# Reading a nanobody's interface with a PqqD family protein

The target is a PqqD family protein from Erythrobacteraceae.

Target sequence: MSEVISSRTVPLPAKDVLSTEVSGAAVLMSMDSGKFIELNETGRDIWKLTDGSTSVSQIVDTLQEQYDVAHDHCLAEVVALYRKLHEEGLVEISS

Starting nanobody (both chains are numbered sequentially, with no antibody scheme): QVQLQESGGGLVQPGGSLRLSCAASGSTEIILIMGWYRQAPGKQRELVAAILYSGNAGYADSVKGRFTISRDNAKNTVYLQMNSLKPEDTAVYYCTASIDGYGDAYWGQGTQVTVSS

Here is the predicted structure of the unmutated complex.
């Protein structure tokens, strides 16, 4: 299936992912792979918006309300994060 | 630097119970993830259960409803309560601990669990 991530993509947390916040960061772990990733404050905020009903475009809009960041830079960072999370089996990407 | 010491393994009949413990020493940082893997002869090592510092826990499908993982953050100790044991649970069980996302997990030496009639 397509692995292209765009502003229209609506990411969904994968099944059997554990998550928590520690010291302002987030930790995600896949029970399927046993791999985990640590996210900084921005990644944590993006993860909190990852609910299977919020598009990348909407996530970018929300982040721009909270951070002084250019749209194209924010979009690139959000897309890069979801590509990484998808590669690690932590989110589902589908149209 | 982090050392893990498992205990509680042994020989048990099918349907029986065992409680594994694993104490971590030597860490000055929060241990974000503690868990248990197992490896049966001739098989690949598999994740059995994991528990985050928050207490949020996950399990392999093969053990859901039978095994319970818990942790005592003050003692840096993780526990695995294993109930309704089956011969298929026979394996060496390894404790693991992860401090951050940059280093490899720390591993214990393993403790043998044998389920046999």
């Amino acid at each position: 299936m397509s692995e292209v991530i765009s502003s229209r993509t609506v990411p969904l947390p994968a099944k059997d992912v554990l998550s928590t916040e520690v010291s302002g960061a987030a930790v995600l772990m896949s029970m399927d792979s046993g791999k985990f990733i640590e996210l900084n404050e921005t990644g944590r905020d993006i993860w909190k918006l990852t609910d299977g009903s919020t598009s990348v475009s909407q996530i970018v809009d929300t982040l721009q309300e909270q951070y002084d960041v250019a749209h194209d830079h924010c979009l690139a960072e959000v897309v890069a994060l979801y590509r990484k999370l998808h590669e690690e089996g932590l989110v589902e990407i589908s149209s | 630097q982090v050392q893990l010491q498992e205990s509680g393994g042994g020989l048990v009949q099918p349907g029986g119970s065992l409680r594994l413990s694993c104490a971590a020493s030597g860490s000055t940082e929060i241990i974000l993830i503690m868990g248990w893997y197992r490896q049966a002869p001739g098989k690949q090592r598999e994740l059995v259960a994991a528990i985050l510092y928050s207490g949020n826990a996950g399990y392999a499908d093969s053990v859901k409803g039978r095994f319970t993982i818990s942790r005592d953050n003050a003692k840096n100790t993780v526990y695995l309560q294993m109930n309704s044991l089956k011969p298929e649970d026979t394996a060496v069980y390894y404790c693991t601990a992860s401090i951050d996302g940059y280093g490899d997990a720390y591993w214990g030496q393993g403790t043998q669990v044998t389920v046999s009639s």

All structures and binding outcomes here are computed rather than measured, so experiments could tell a different story.

## CDR2 and its neighbors

I30->P/G58->V: keep or toss, going by predicted binding? In the starting binder, our first parent sequence, I30 in CDR1 grazes target V22, and G58 in CDR2 lightly touches target L18 and M31.

Toss; predicted binding worsens sharply. The model cannot place this mutant on the target with confidence, so there are no new contacts to read. Proline restricts the backbone and valine adds a branched side chain where there was none, so either could disturb the fit.

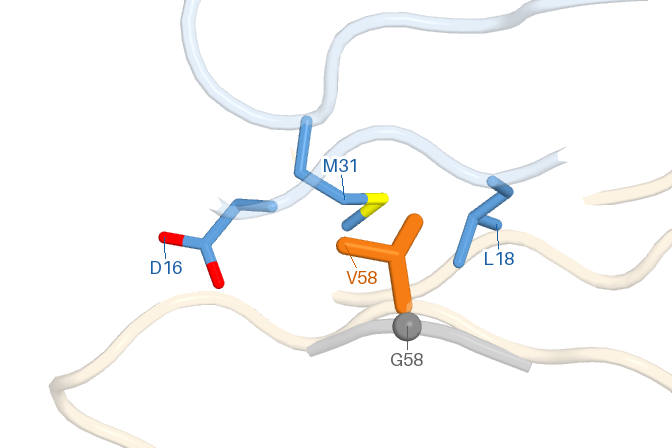
G58->V overlaid on the parent's pose near target D16, L18 and M31, with the old side chain gray, the new one orange and target residues blue. The close-ups each come from a single predicted structure, whose polar contacts are dashed; some don't hold up in repeat predictions, and the text doesn't count them.

I'm tempted to drop N56->W/Y59->I from the panel. Would that mean missing a better predicted binder? Binder N56 hydrogen-bonds to the backbone of target S19, while Y59 just brushes target M31.

No, drop it; predicted binding declines steeply. No reliable bound arrangement emerges. Tryptophan may be too bulky beside the target's strand, though the loss of the tyrosine could also matter.

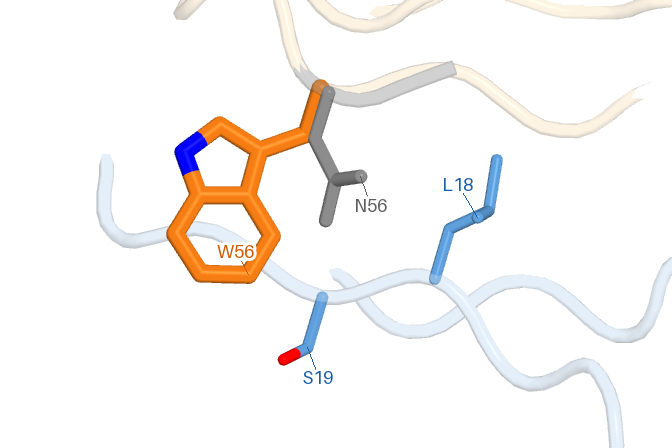
N56->W superimposed on the parent's pose, beside target L18 and S19.

What's the computed binding outcome of I30->D/A50->V? Binder I30 has its light contact with target V22, and A50 rests against target M29 and M31.

A large reduction. Again the binder's position is uncertain. Aspartate brings a charge near a nonpolar valine, and the enlarged residue 50 may crowd the methionines, but the two effects cannot be separated.

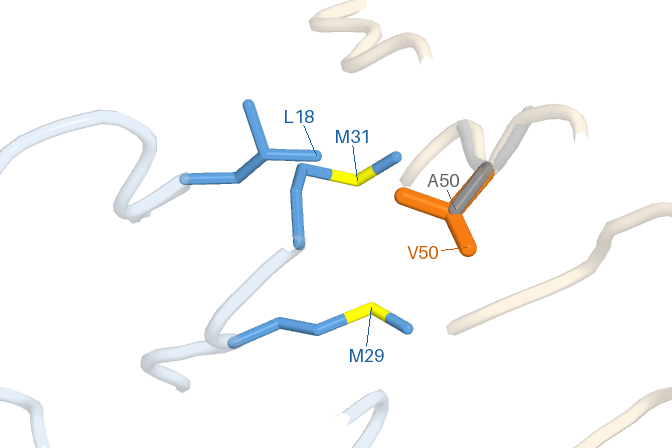
A50->V on the parent's pose, with target L18, M29 and M31.

Could you tell me whether A50->M/N56->F improves this binder's predicted affinity? The mutations replace the alanine against target M29 and M31 and the asparagine bonded to target S19.

No, predicted affinity drops a long way. The mutant has no dependable docking pose. Both new side chains are larger and hydrophobic, which suggests that extra nonpolar bulk is of little use without room to hold it.

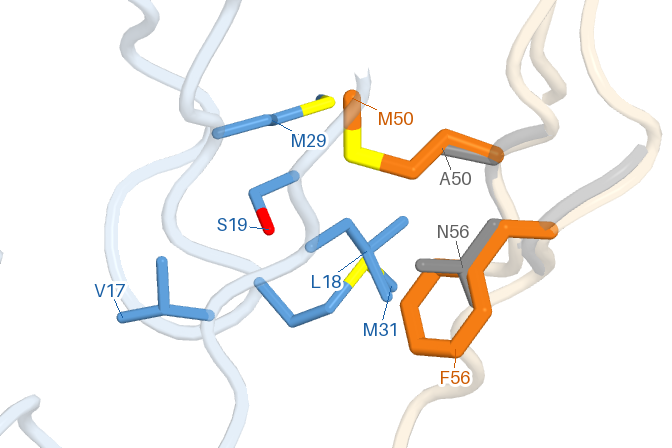
N56->F and A50->M laid onto the parent's pose, near target L18, S19, M29 and M31.

Does L52->G/N56->H gain or lose modelled affinity compared with the parent sequence? Binder L52 lies across target L18, S19 and T20, next to the bond from binder N56 to S19.

It loses a great deal of modelled affinity. The prediction settles on no trustworthy complex. Glycine removes the whole side chain that covers this stretch of strand, a plausible cause, although histidine may contribute.

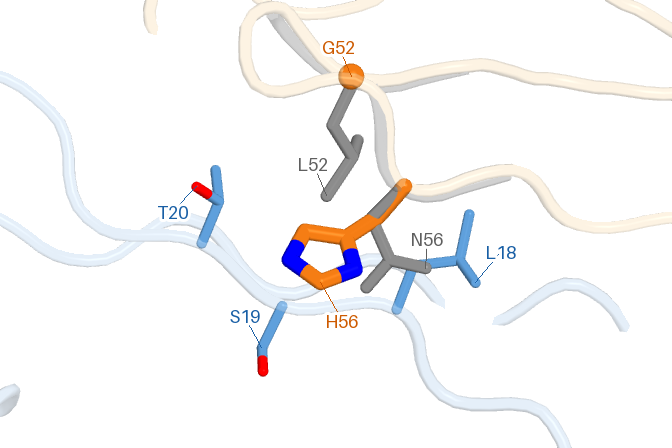
N56->H and L52->G overlaid on the parent's pose, facing target L18, S19 and T20.

## Around target T20 and M31

Is the S54->T/D104->E version predicted to be a better binder than the parent sequence? Binder S54 sits against target T20 and hydrogen-bonds to it. D104, in CDR3, has no lasting contact with the target.

Yes, it's the better binder in the model, and it becomes the parent sequence. T54 keeps both interactions with T20, and E104 still makes no stable contact. Threonine retains the hydroxyl and adds a methyl group that may snug up the fit, but the contacts do not show which mutation helps.

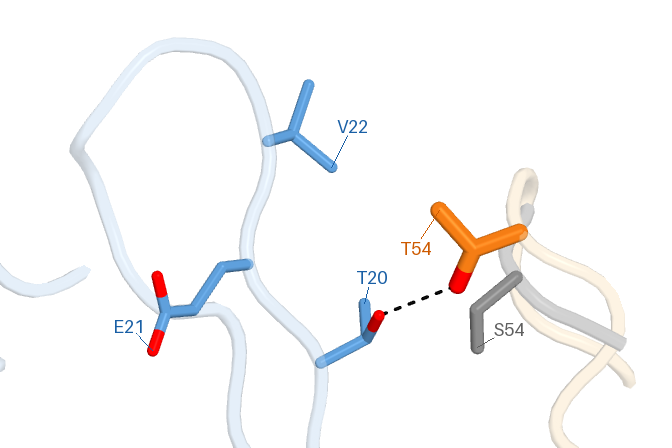
S54->T beside target T20, E21 and V22.

G58->F/D100->K: keep or toss, as far as predicted binding goes? Binder G58 skims target L18 and M31, and D100 skims target F36 and E38.

Toss; predicted binding is much worse. F58 does press against L18 and M31, and K100 forms a salt bridge with E38, but the binder shifts. Its Y37 gains contact and a hydrogen bond with target M31, and its G103 a backbone hydrogen bond with target F36. Meanwhile binder I33, A50 and L52 lose their contacts with target F36, M29 and S19, respectively. The phenyl ring may wedge the binder out of place, so that attractive new contacts come at the cost of more useful ones.

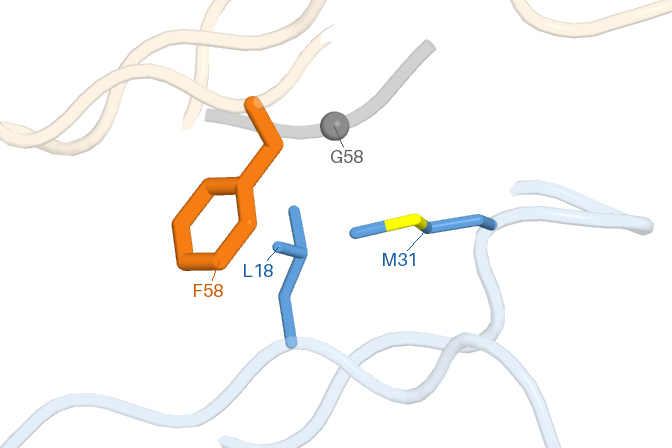
G58->F next to target L18 and M31.

If I drop L52->Q/N56->S from the panel, do I miss a better predicted binder? The parent sequence uses L52 to cover target L18 through T20, and N56 to bond to the S19 backbone.

No, drop it; predicted binding falls heavily. The model finds no convincing placement. Glutamine is close to leucine in size but polar, so position 52 may need nonpolar character as well as volume. The serine's share is unknown.

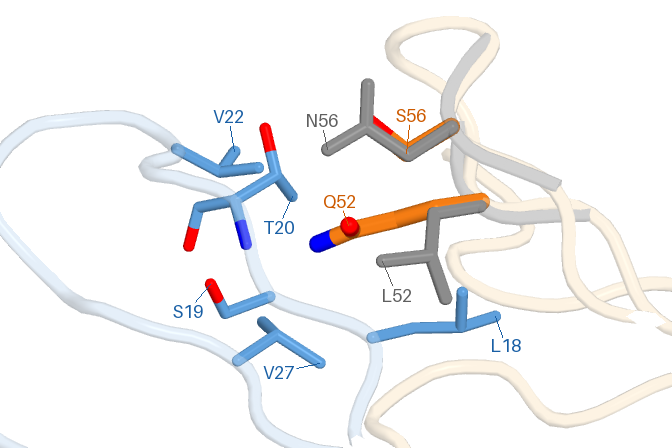
L52->Q and N56->S on the parent's pose, near target L18, S19, T20, V22 and V27.

What happens to predicted binding with T54->V/N56->K? Binder T54 touches and hydrogen-bonds to target T20, and N56 bonds to the backbone of target S19.

It is reduced. K56 still bonds to S19, and V54 still leans on T20, but the hydrogen bond to T20 is gone. Valine has nearly threonine's shape without the hydroxyl, so that lost bond is a likely reason, though lysine could carry its own cost.

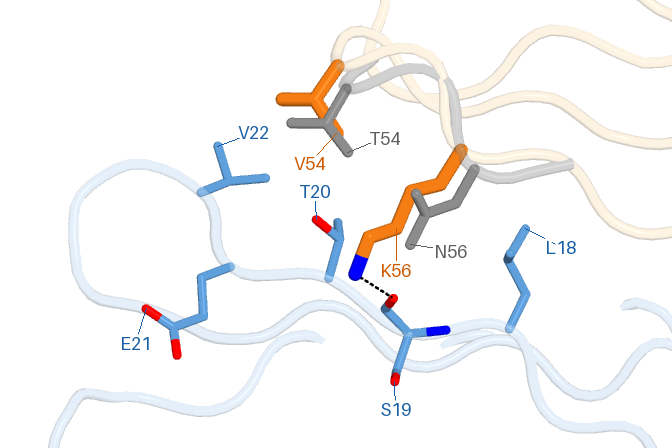
N56->K and T54->V along target residues L18 to V22.

I'd be obliged to know whether L52->Y/A57->F improves computed affinity. Binder L52 covers target L18, S19 and T20, while A57 only grazes L18.

No, computed affinity drops sharply. No credible pose remains to inspect. Two aromatic rings may be more than the space between CDR2 and the target can hold.

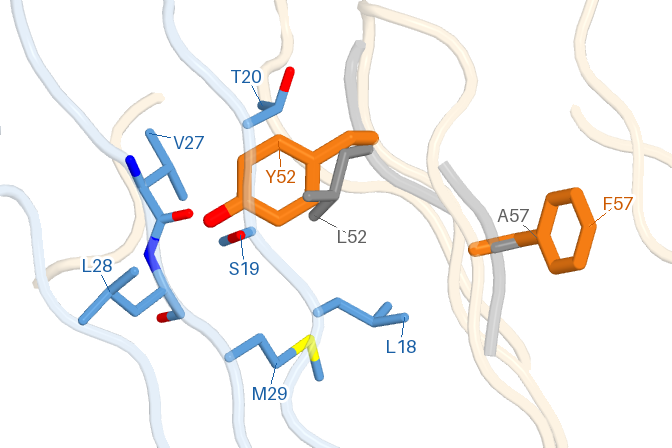
L52->Y and A57->F superimposed on the parent's pose, near target L18 to T20 and V27 to M29.

Does L52->Y/Y59->T gain or lose predicted affinity against the parent sequence? Here the same leucine is replaced along with binder Y59, which lightly touches target M31.

It loses predicted affinity, by a wide margin. The binding geometry is again unresolved. Tyrosine at 52 has now fared badly with two different partners, which points toward a poor fit for the ring without isolating it.

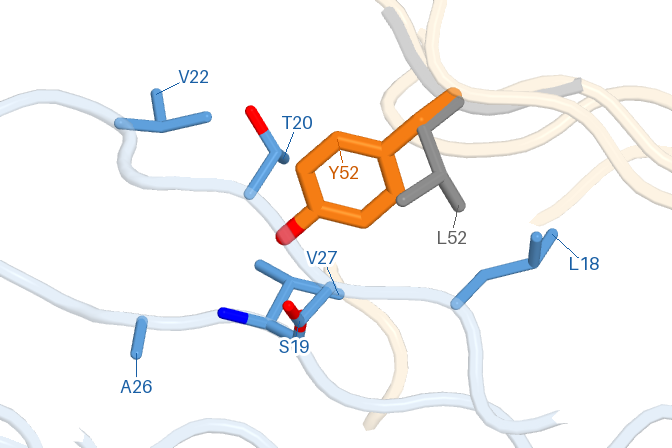
L52->Y laid onto the parent's pose, with target L18 to T20, V22, A26 and V27.

## CDR3, CDR2 and the target's strands

My supervisor asks: is G101->P/Y102->W a better binder than the parent sequence in the model? In the current parent, G101 makes slight contact with target F36 and E38, and Y102 with E38.

No, it's predicted to be a poorer binder. P101 settles against F36, while W102 has no consistent target contact. Proline lacks a backbone NH and much of glycine's freedom, so it may hold the loop less favorably beside E38. Tryptophan could also be responsible.

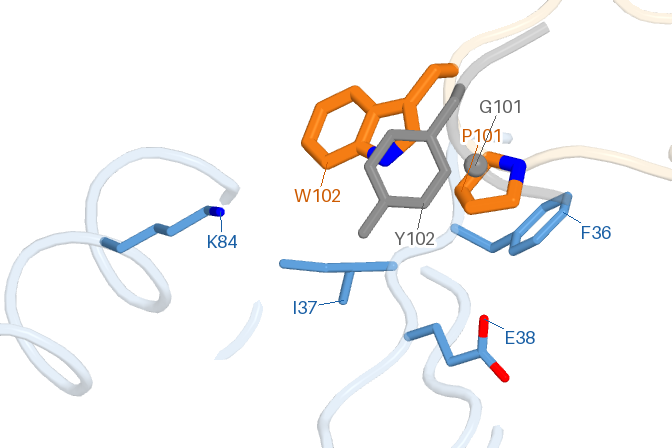
G101->P and Y102->W near target F36, I37, E38 and K84.

L52->E/G58->K: keep or toss, on modelled binding? Binder L52 lies on target L18 through T20, and G58 brushes target L18 and M31.

Toss; modelled binding worsens greatly. This mutant cannot be docked with any certainty. Both mutations put charges near nonpolar target side chains, where shedding water would be costly, and lysine also adds bulk at a site that may have little room.

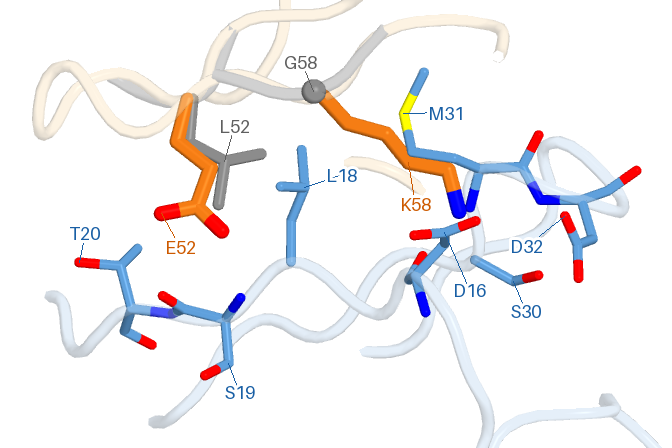
L52->E and G58->K on the parent's pose, near target D16, L18 to T20 and S30 to D32.

Would dropping D100->S/G103->S from the panel mean missing a better predicted binder? Binder D100 lies at the fringe of target F36 and E38, and G103 has no persistent contact.

Yes, keep it; it is predicted to bind better and becomes the parent sequence. S100 hydrogen-bonds to E38, and S103 now grazes F36. Replacing a negative charge beside a glutamate with a neutral hydrogen-bond donor is a plausible benefit, though neither serine is tested alone.

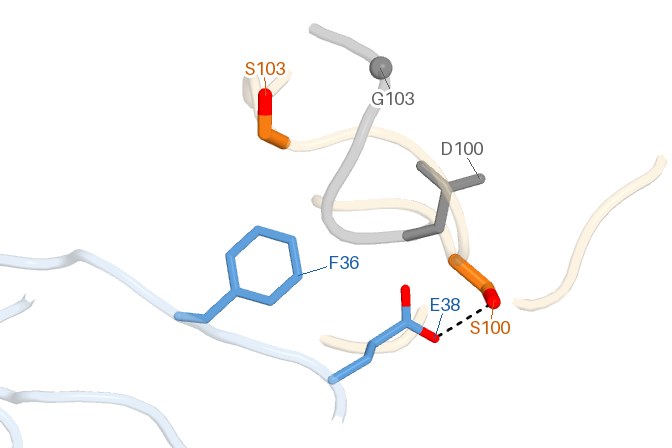
D100->S and G103->S beside target F36 and E38.

## The three CDRs across the target's face

What's the expected binding outcome of L32->S/I33->L? In the parent's CDR1, L32 contacts target V27 and E38, and I33 contacts target M29 and F36.

A large reduction. S32 touches target V22 and V27, and L33 touches V27, M29 and F36. Binder I30 gains contact with target V22, and binder Y37 meets target G34 and bonds to its backbone. Yet binder T54 loses both its contact and its bond with target T20, and N56 loses its bond to S19. Reshaping CDR1 appears to reseat the binder at CDR2's expense.

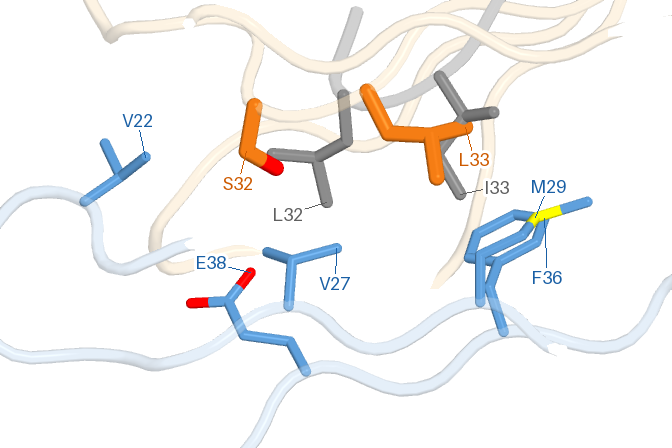
I33->L and L32->S among target V22, V27, M29, F36 and E38.

Could you tell me whether E29->G/Y102->D improves predicted affinity? Binder E29 has no regular target contact, and Y102 now only skims target F36.

No, predicted affinity is about steady, and the parent sequence stays. G29 remains out of contact, and D102 skims F36 as the tyrosine did. Both positions seem peripheral enough to tolerate very different side chains.

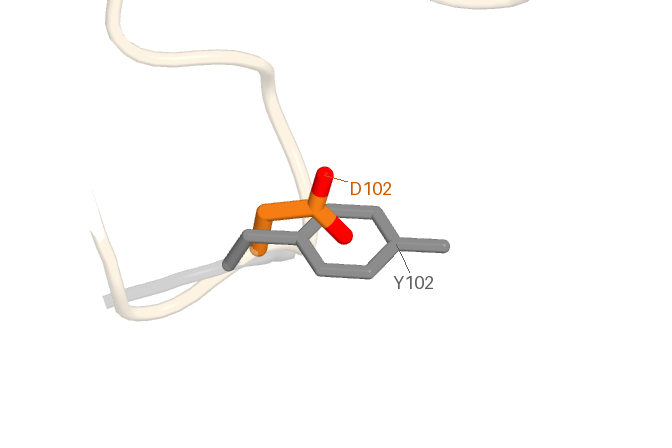
Y102->D, with no target residue close enough to be drawn.

Does N56->T/S98->A gain or lose computed affinity compared with the parent sequence? Binder N56 bonds to the backbone of target S19, and S98 rests on target F36.

It gains computed affinity, and both mutations are carried forward. A98 stays on F36, while T56 gives up the hydrogen bond and only lightly touches target L18 and S19. Binder L47 gains contact with target M29 and Y53 with target V22, as A50 loses target M31. Alanine may suit the phenyl ring better than a polar serine, or threonine may let CDR2 settle differently. Either way, the S19 bond appears dispensable.

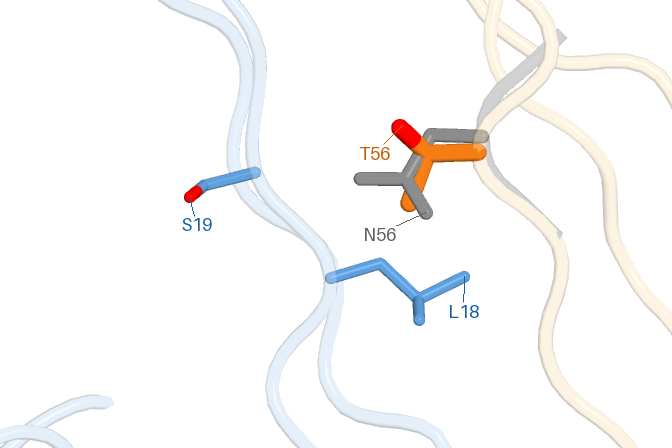
N56->T next to target L18 and S19.

## What this target wants

That last mutant is the best design overall. It carries S54->T/N56->T/S98->A/D100->S/G103->S/D104->E and is predicted to bind far better than the starting nanobody, with a confidently modelled interface.

Final sequence: QVQLQESGGGLVQPGGSLRLSCAASGSTEIILIMGWYRQAPGKQRELVAAILYTGTAGYADSVKGRFTISRDNAKNTVYLQMNSLKPEDTAVYYCTAAISGYSEAYWGQGTQVTVSS

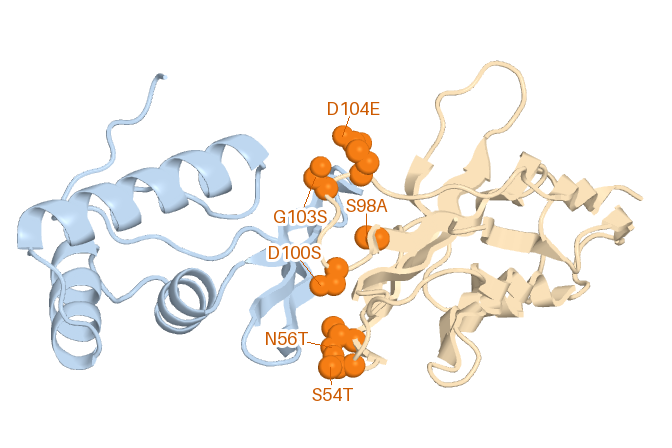
The whole final complex, with the target pale blue, the binder pale orange and side chains that differ from the start as orange spheres.

The predictions favor close nonpolar contact with the target's strands. Binder I30, L32 and Y53 meet target V22, L32 and I33 meet V27, and I33, L47 and A50 meet M29, with L47 also reaching M31. Target F36 takes binder I33 and a small alanine at 98. Leucine at binder 52 covers target L18 through T20, and every mutant replacing it is predicted to bind far worse.

For polar contacts, the models favor small hydroxyl side chains: threonine at binder 54 for target T20 and serine at 100 for target E38, which also bonds to the backbone of binder G101. Compact threonine works at 56 without a bond to target S19.

Since the mutations come in pairs, the cautions are inferences. The predictions argue against enlarging binder A50 or G58, putting rings at 52, 56 or 57, removing the hydroxyl at 54, placing proline at 101, or disturbing I30, Y59 and the L32 and I33 pair. Above all, they disfavor new contacts that pull CDR2 off the target strand from L18 to T20.